The target is the putative phosphoesterase EDD72_101189 from Bacillaceae, or possibly one domain of it.

Target sequence: MKYGIVIYPPREVQDRANALRKRYDSHYSLIPPHITLVDAFEWENISDLTERIEKVAQTIPPFTLKLNKVGTFLPLSPVVYFGFEKNDTIYNLHEKLIHHVLDHEQIFKFTPHLTIAQDLSEQELYDILGRLKMKEYNMEVPVDRIHLCYQLENESWTVYQTFLLKENK

Starting minibinder sequence: MSLIEKMIEVLKILLEKVKKKPGAFAKRLRKRVERILRALKNILSLDPPPPNFDDVVKLVKKLIREFVEEFGDDDEELKEFLKQ

Predicted complex (target, then binder):
């Protein structure tokens, strides 16, 4: 079965992303706005997977990302995304998930982002970027949980299990 | 056609060609091509990949070169991708 591990941002950020995703993101109806922690992978033993994720989650305190920019994956692909100020905790969380849960080879460097448009023409991409770059972004994304999702036969994604991060008071 | 779409297309061509070759080298190369192609398809099903494609392009070119060096294939689409 195909799984992925994601963060879901708060409603305000989801609404901001969906205002564009509805028209410009081919995955709009398949998955809510999200930040991918671990790219999709295949796994057999779900009890083992969830136990491993729980152990990692209990080593990471809640943290806050700062959504502060818009970017593109041009010239490699016609994607527009919301980007974040550098945050060491999300990188530590990603590395722990790769090494302690999955033992998973990485093809791409981990770059935290929230995709808001994909499969664009170059003209559409520049039009969208031009409008978005005229705005200032300073939104907080508090992260106190991560989600193990799986893909259904209709290609949509749903949550299998949610894992709370460590409360460290 | 985007660069990631071109990479997937040439990996599919390479996979079909290496499946027709005998021996341990072909078997190992086939497994490497299958693994990368499956990973790219999985990644795209959830989220588009980040802008650090250069290392992946170099990897795909390396796989094409290994095939051509071992088997002497003269496929035009594989040659064209090497010019990327």
């Amino acid at each position: 079965m195909k799984y992925g591990i994601v963060i879901y941002p708060p409603r305000e950020v989801q609404d901001r992303a969906n205002a564009l995703r509805k028209r410009y993101d081919s995955h709009y109806s398949l998955i809510p706005p999200h930040i991918t922690l671990v790219d999709a992978f295949e796994w057999e033993n779900i009890s083992d997977l969830t136990e491993r994720i729980e152990k990692v989650a209990q080593t990471i305190p809640p943290f806050t990302l700062k959504l502060n920019k818009v970017g593109t994956f041009l010239p490699l692909s016609p994607v527009v995304y919301f980007g974040f100020e550098k945050n060491d905790t999300i990188y530590n969380l990603h590395e722990k998930l790769i090494h302690h849960v999955l033992d998973h080879e990485q093809i791409f460097k981990f770059t935290p982002h929230l995709t808001i448009a994909q499969d664009l023409s170059e003209q559409e991409l520049y039009d969208i970027l031009g409008r978005l770059k005229m705005k200032e972004y300073n939104m907080e994304v508090p992260v106190d949980r991560i989600h193990l999702c799986y893909q259904l036969e209709n290609e949509s994604w749903t949550v299998y299990q949610t894992f709370l991060l460590k409360e460290n008071k | 056609m985007s660069l990631i779409e071109k990479m997937i297309e040439v990996l599919k061509i390479l996979l079909e060609k290496v499946k027709k070759k005998p021996g341990a080298f072909a078997k190992r190369l086939r497994k490497r091509v299958e693994r990368i192609l499956r990973a790219l398809k999985n990644i795209l099903s959830l989220d588009p990949p980040p802008p650090n494609f250069d290392d992946v392009v170099k990897l795909v070119k390396k796989l094409i070169r290994e095939f051509v060096e071992e088997f002497g294939d003269d496929d035009e689409e594989l040659k064209e991708f090497l010019k990327q």

None of these binders was made or tested, so every structure and binding effect described here is a prediction.

Carrying Ile36Ala in round 1, the binder was predicted to bind far more weakly than the starting design. Ile36, in the binder's second helix, had only grazed the target's Ile107, and the mutant could not be placed reliably. So small a contact hardly explained the loss; the larger side chain may have supported the binder's own fold.

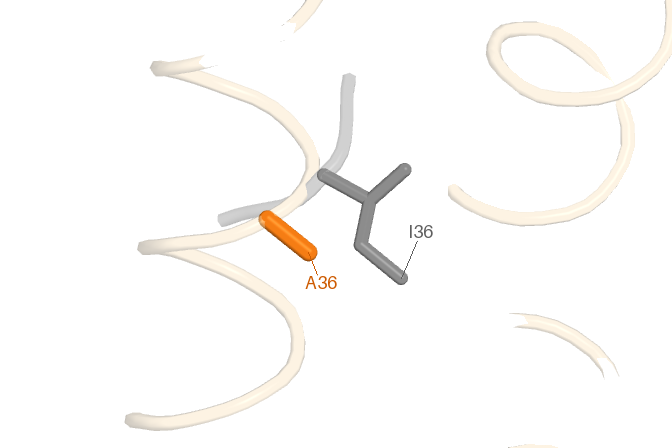
Ile36Ala, with the old side chain gray and the new one orange; target residues, blue in these close-ups, are too distant to appear here. Here and below, any dashes link polar atoms that lie close in one sampled model; the description keeps to bonds found in a majority of the models.

In round 2, Asn42Leu + Asp47Asn + Asn52Leu sharply weakened predicted binding and left no dependable model of the complex. Asn42, in the second helix, had hydrogen-bonded to the target's Lys2. In the following loop, Asp47 had hydrogen-bonded to the target's Thr36, His113 and Thr115, and Asn52 had rested against its Phe108 and Lys109. Leucine side chains cannot form hydrogen bonds and asparagine lacks aspartate's charge, but the effects could not be separated.

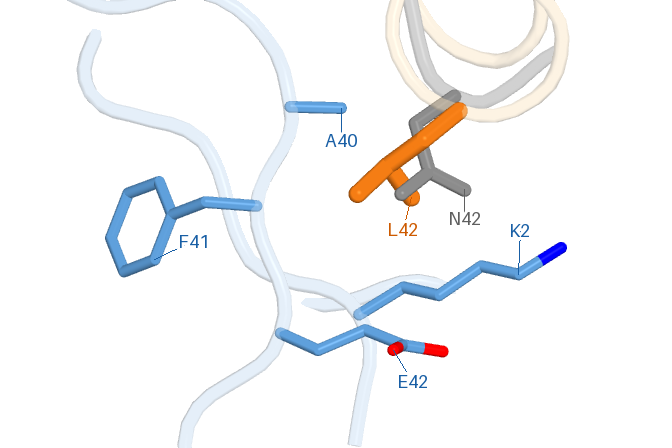
Asn42Leu beside the target's Lys2, Ala40, Phe41 and Glu42.

With Asp47Gly + Pro48Ser + Pro50Ser installed in round 3, the design was expected to be an inferior binder, and its position was uncertain. Pro48 had lain against the target's Val79, Thr115 and Gln118, and Pro50 against its Phe73, Phe108 and Thr111. Removing both rings along with the Asp47 side chain plausibly cost packing and hydrogen bonds while loosening the loop.

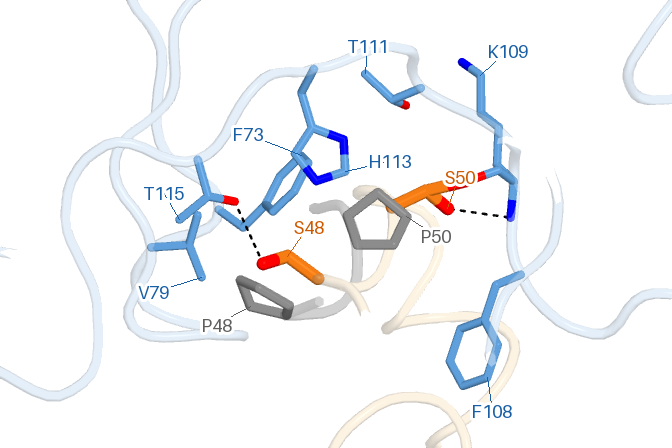
Pro48Ser and Pro50Ser near the target's Phe73, Val79, Phe108 and Thr115.

When the binder underwent Leu46Met + Pro48Ser + Phe53Ala in round 4, its complex was predicted to form far less readily. Leu46 had nestled among the target's Val6, Ala40 and Trp157, and Phe53 had leaned on its Leu76. Three nonpolar contact points in the binder's loop changed at once, and no convincing arrangement emerged, so no one mutation could be blamed.

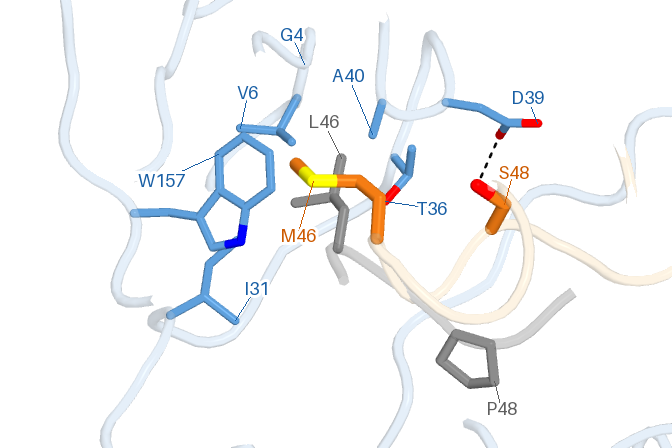
Leu46Met and Pro48Ser, with target residues including Val6, Ile31, Ala40 and Trp157.

Carrying Leu46Arg in round 5, the binder was severely impaired in modelled binding and found no clear seat on the target. The leucine's neighbors there, Val6, Ala40 and Trp157, were hydrophobic. Burying a charged group among them would mean stripping away its water with little in return, a likely reason for the loss.

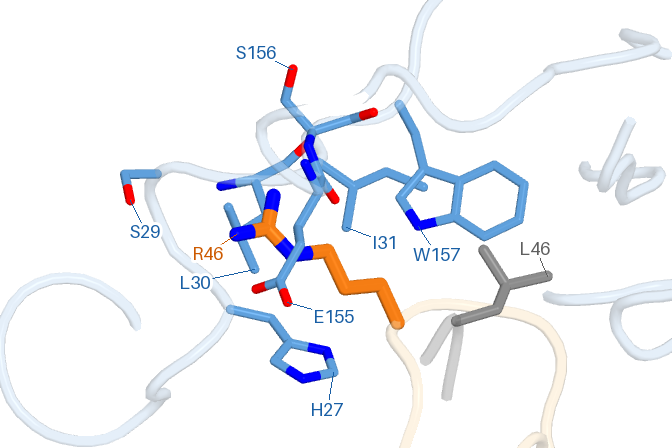
Leu46Arg laid onto the earlier design's pose, near the target's His27, Ile31, Glu155 and Trp157.

In round 6, Phe53Tyr weakened predicted binding. The tyrosine kept the contact with the target's Leu76 and also reached its Ser77 and Phe108, but elsewhere the binder's Leu46 lost the target's Val6, and Asp47 stopped packing against Thr36. The added hydroxyl may have shifted the loop, gaining local contacts at the expense of more useful ones.

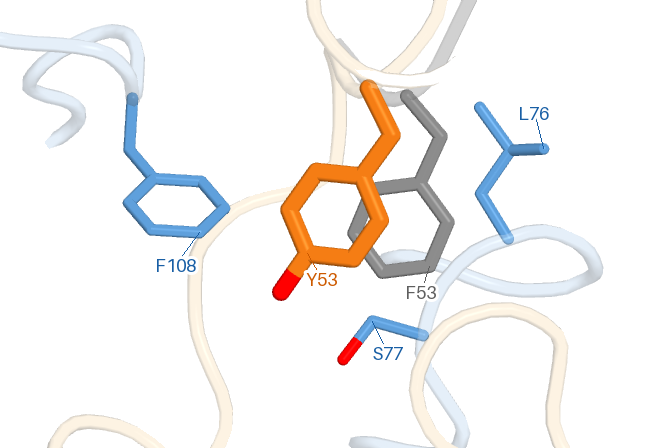
Phe53Tyr with the target's Leu76, Ser77 and Phe108.

With Phe53Leu installed in round 7, the model again indicated an inferior binder. Leucine only brushed the target's Leu76. The binder's Asp47 gained a hydrogen bond to the target's His34 but lost those to His113 and Thr115, and Leu46 traded Val6 for Asp39. Hydrophobicity alone seemed insufficient at position 53, where the flat ring may have helped position the loop.

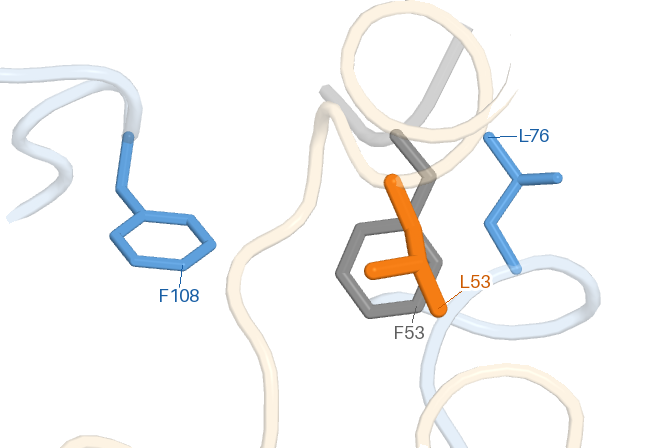
Phe53Leu with the target's Leu76 and Phe108.

When the binder underwent Leu46Met alone in round 8, its complex was predicted to form more readily. Methionine kept leucine's contacts with the target's Val6, Ala40 and Trp157, added Gly4, Ile31 and Thr36, and made a backbone hydrogen bond to His27. Nearby, the binder's Asp47 exchanged the target's His113 for His34. Long, flexible and uncharged, methionine probably filled this hollow against the target's strands better than branched leucine, without arginine's burial cost. This became the best design so far, and Met46 was carried forward.

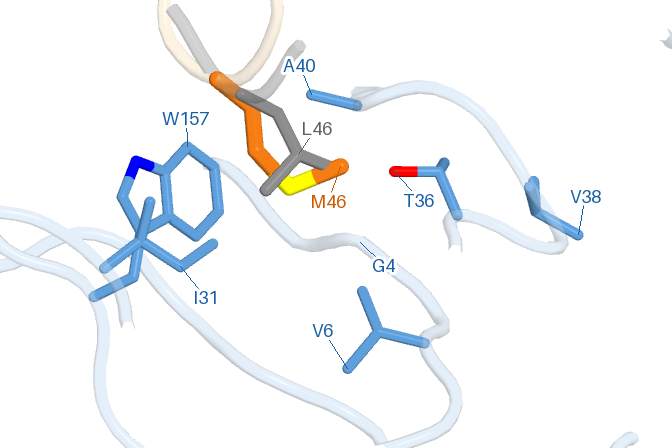
Leu46Met among the target's Gly4, Val6, Ile31, Thr36, Ala40 and Trp157.

Carrying Pro51Phe + Phe53Ala + Val68Ile in round 9, the binder had much poorer predicted binding than the best design so far, with no settled placement. Pro51 had touched the target's Phe73 and Thr111, and Phe53 its Leu76 and Phe108, while Val68, in the third helix, had made no lasting target contact. Either loop mutation could have disturbed the packing, and an effect on the fold was also possible.

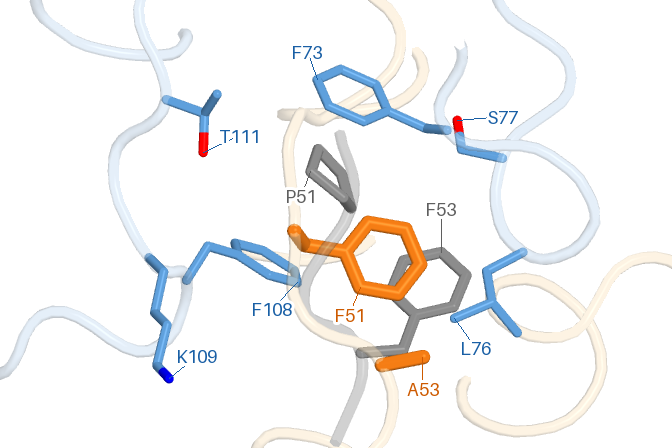
Pro51Phe and Phe53Ala near the target's Phe73, Leu76, Phe108 and Thr111.

In round 10, Phe53Ala by itself weakened computed binding. Where the ring had met the target's Leu76 and Phe108, alanine's methyl group held no consistent contact. Tyrosine, leucine and alanine had now each fallen short, suggesting that both the size and shape of phenylalanine mattered.

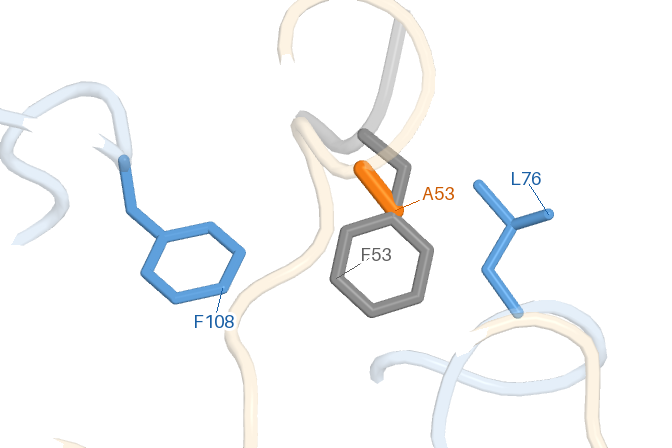
Phe53Ala beside the target's Leu76 and Phe108.

With Ile43Val + Leu44Tyr + Leu59Val installed in round 11, the design was predicted to be a greatly inferior binder, and its docking was unresolved. In the second helix, Ile43 had pressed against the target's Asp39, Ile107 and Phe108, while Leu44 had just skimmed His27. Leu59, in the third helix, had no stable contact with the target. The mutations may have upset the interface or the packing between helices.

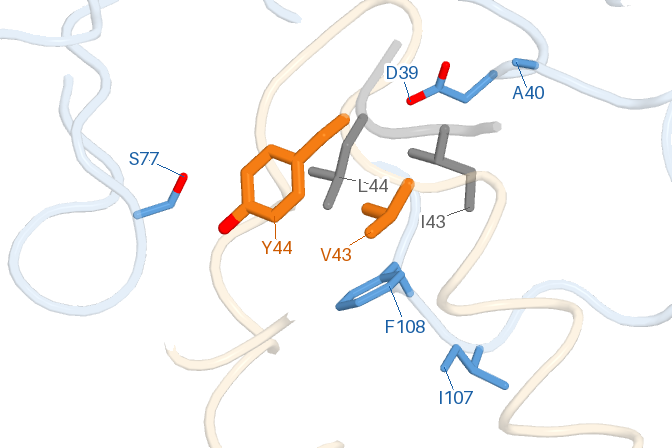
Ile43Val and Leu44Tyr near the target's Asp39, Ser77, Ile107 and Phe108.

When the binder underwent Asp47Gly in round 12, its complex was expected to form much less readily and could not be modelled with confidence. The aspartate had hydrogen-bonded to the target's His34 and Thr36, though it sat close to the like charge of Asp39. Those bonds apparently outweighed any repulsion, and glycine may also have made the loop too mobile.

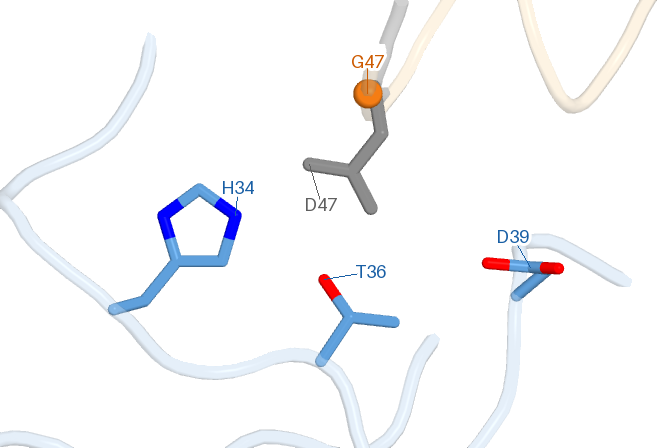
Asp47Gly with the target's His34, Thr36 and Asp39.

Carrying Pro50Ser in round 13, the binder was heavily impaired in predicted binding. Proline had packed against the target's Phe108; serine instead touched Phe73 and Thr111 and hydrogen-bonded to the backbone of Lys109. Other contacts were both gained and lost, leaving no clear explanation, though a small polar side chain may have covered Phe108 poorly.

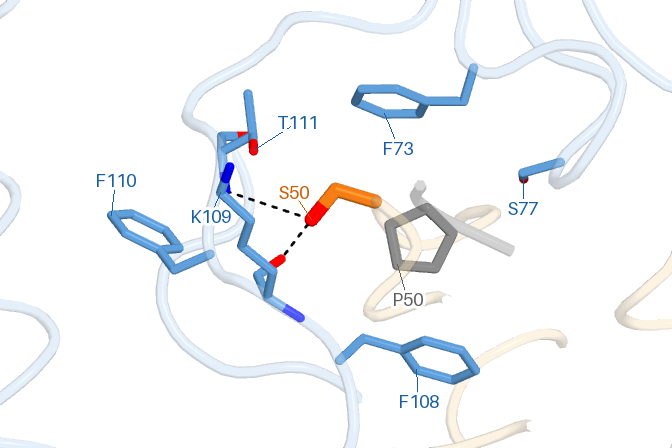
Pro50Ser near the target's Phe73, Phe108, Lys109 and Thr111.

In round 14, Ile43Ser + Pro50Arg + Asn52Tyr improved predicted binding. Ser43 retained isoleucine's neighbors on the target, Asp39, Ile107 and Phe108. Arg50 formed a salt bridge with the target's Asp39 and lay against Phe73, Phe108 and His113, while Tyr52 packed on Leu76 and Phe108 in place of asparagine's contact with Lys109.

Arginine could plausibly cover aromatic surface as serine could not, and its charge may have eased the repulsion between the binder's Asp47 and the target's Asp39. Tyrosine offered a broad ring to hydrophobic neighbors. None of the three was tried alone, so the credit belonged to the set, which joined Met46 in the new best design so far.

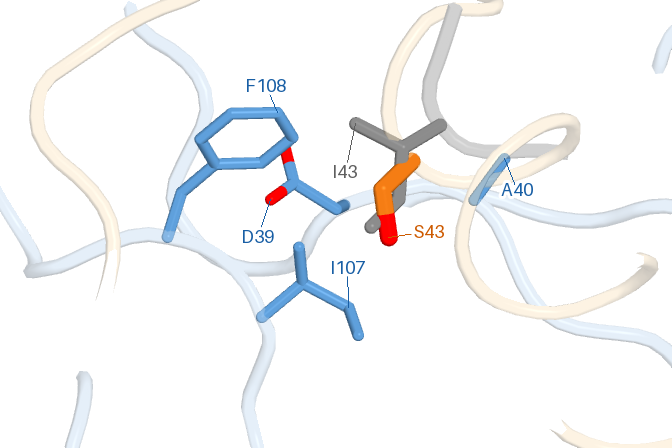
Ile43Ser beside the target's Asp39, Ala40, Ile107 and Phe108.

With Asp47Gly installed on this new background in round 15, the design was computed to be a far inferior binder. Aspartate had hydrogen-bonded to the target's His34, Thr36 and His113, whereas glycine kept no regular contact. The binder's Ser43 also lost the target's Asp39, and Met46 lost Ile31, suggesting that Asp47 anchored its neighbors too.

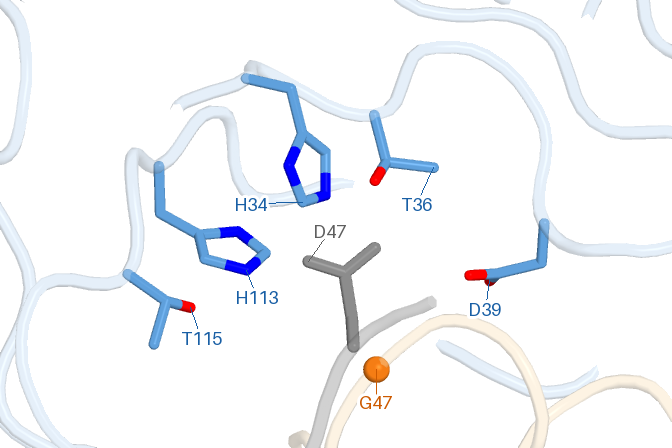
Asp47Gly with the target's His34, Thr36, Asp39, His113 and Thr115.

When the binder underwent Ile36Ala + Arg50Ser + Phe53Ala in round 16, its complex was predicted to form far less readily, with no trustworthy orientation. Ile36 had still only grazed the target, but serine could not replace Arg50's salt bridge, and alanine removed a ring that now lay against the target's Gln106, Phe108 and Lys109. Each of these three replacement residues had also lowered predicted binding singly in earlier designs.

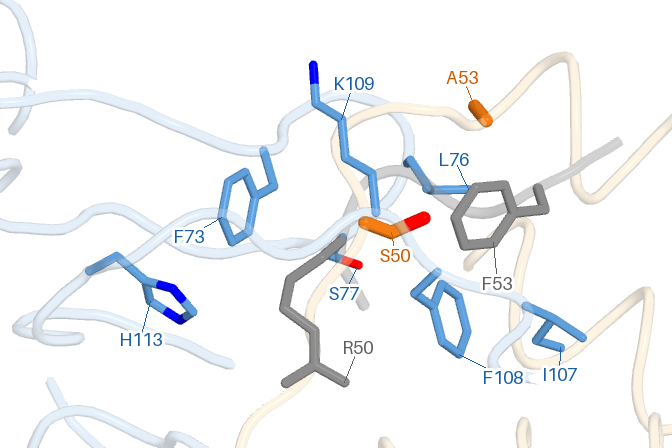
Arg50Ser and Phe53Ala near the target's Phe73, Ile107, Phe108 and His113.

Carrying Leu44Lys + Pro49Ala + Phe53Lys in round 17, the binder had greatly reduced modelled affinity compared with the best design so far. Lys44 scarcely reached the target's Phe108, which leucine had packed against. Ala49 kept proline's backbone hydrogen bond to the target's Ser77, and Lys53 kept phenylalanine's to Ile107 while touching Gln106 and Phe108. Many contacts thus survived, but two new charges beside a hydrophobic patch, or a looser loop, may have been costly.

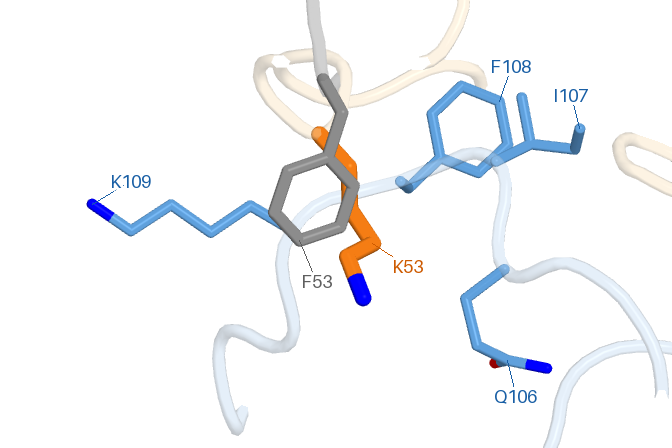
Phe53Lys with the target's Gln106, Ile107, Phe108 and Lys109.

In round 18, Pro51Phe weakened predicted binding. Phenylalanine preserved the contacts with the target's Phe73 and Leu76 and the backbone hydrogen bond to Lys109, and it added Leu74. However, the binder's Met46 lost its backbone hydrogen bond to the target's His34, and Asp47 lost its bond to His113. Proline's hold on the loop's shape was perhaps worth more than the extra packing.

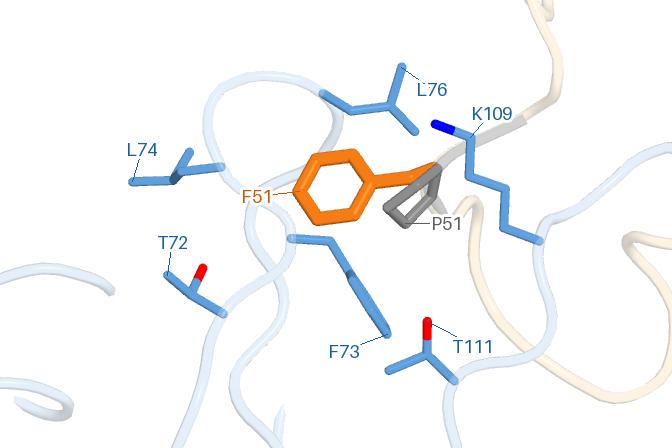
Pro51Phe near the target's Phe73, Leu74, Leu76 and Lys109.

The best design overall came from round 14 and carried Ile43Ser + Leu46Met + Pro50Arg + Asn52Tyr. It was predicted to bind far better than the starting design, with a confidently modelled interface.

Final sequence: MSLIEKMIEVLKILLEKVKKKPGAFAKRLRKRVERILRALKNSLSMDPPRPYFDDVVKLVKKLIREFVEEFGDDDEELKEFLKQ

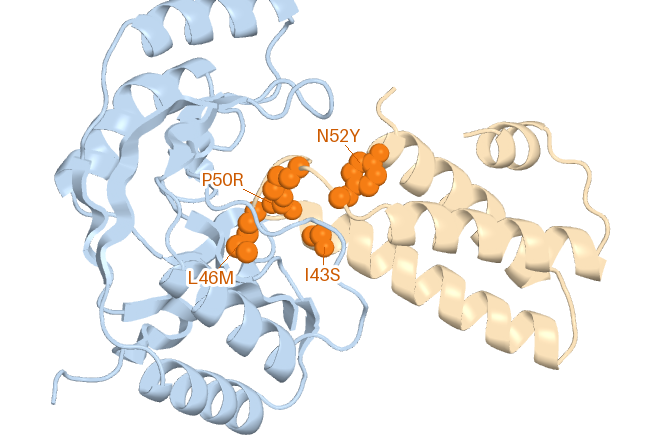
The final complex, with the target pale blue, the binder pale orange and the side chains that differ from the start as orange spheres.

The predictions favored an interface carried by the binder's second helix and the loop after it. Position 46 called for a long, flexible, nonpolar side chain, with methionine reaching the target's Gly4, Val6, Ile31 and Trp157. Position 47 called for aspartate, hydrogen-bonding to the target's His34, Thr36 and His113. Proline was preferred at 51, against the target's Phe73 and Leu76, and phenylalanine at 53, against its loop around Phe108. Ser43, Arg50 and Tyr52 were favored as a group, pairing a positive charge with the target's Asp39 and covering its Leu76 and Phe108.

The changes that the predictions argued against were arginine at 46, glycine at 47, serine at 50, phenylalanine at 51, tyrosine, leucine or alanine at 53, and alanine at 36, despite that position's slight contact. Extra contacts at one position were not enough, and the favored designs kept both the hydrophobic anchor at 46 and the polar anchor at 47 engaged.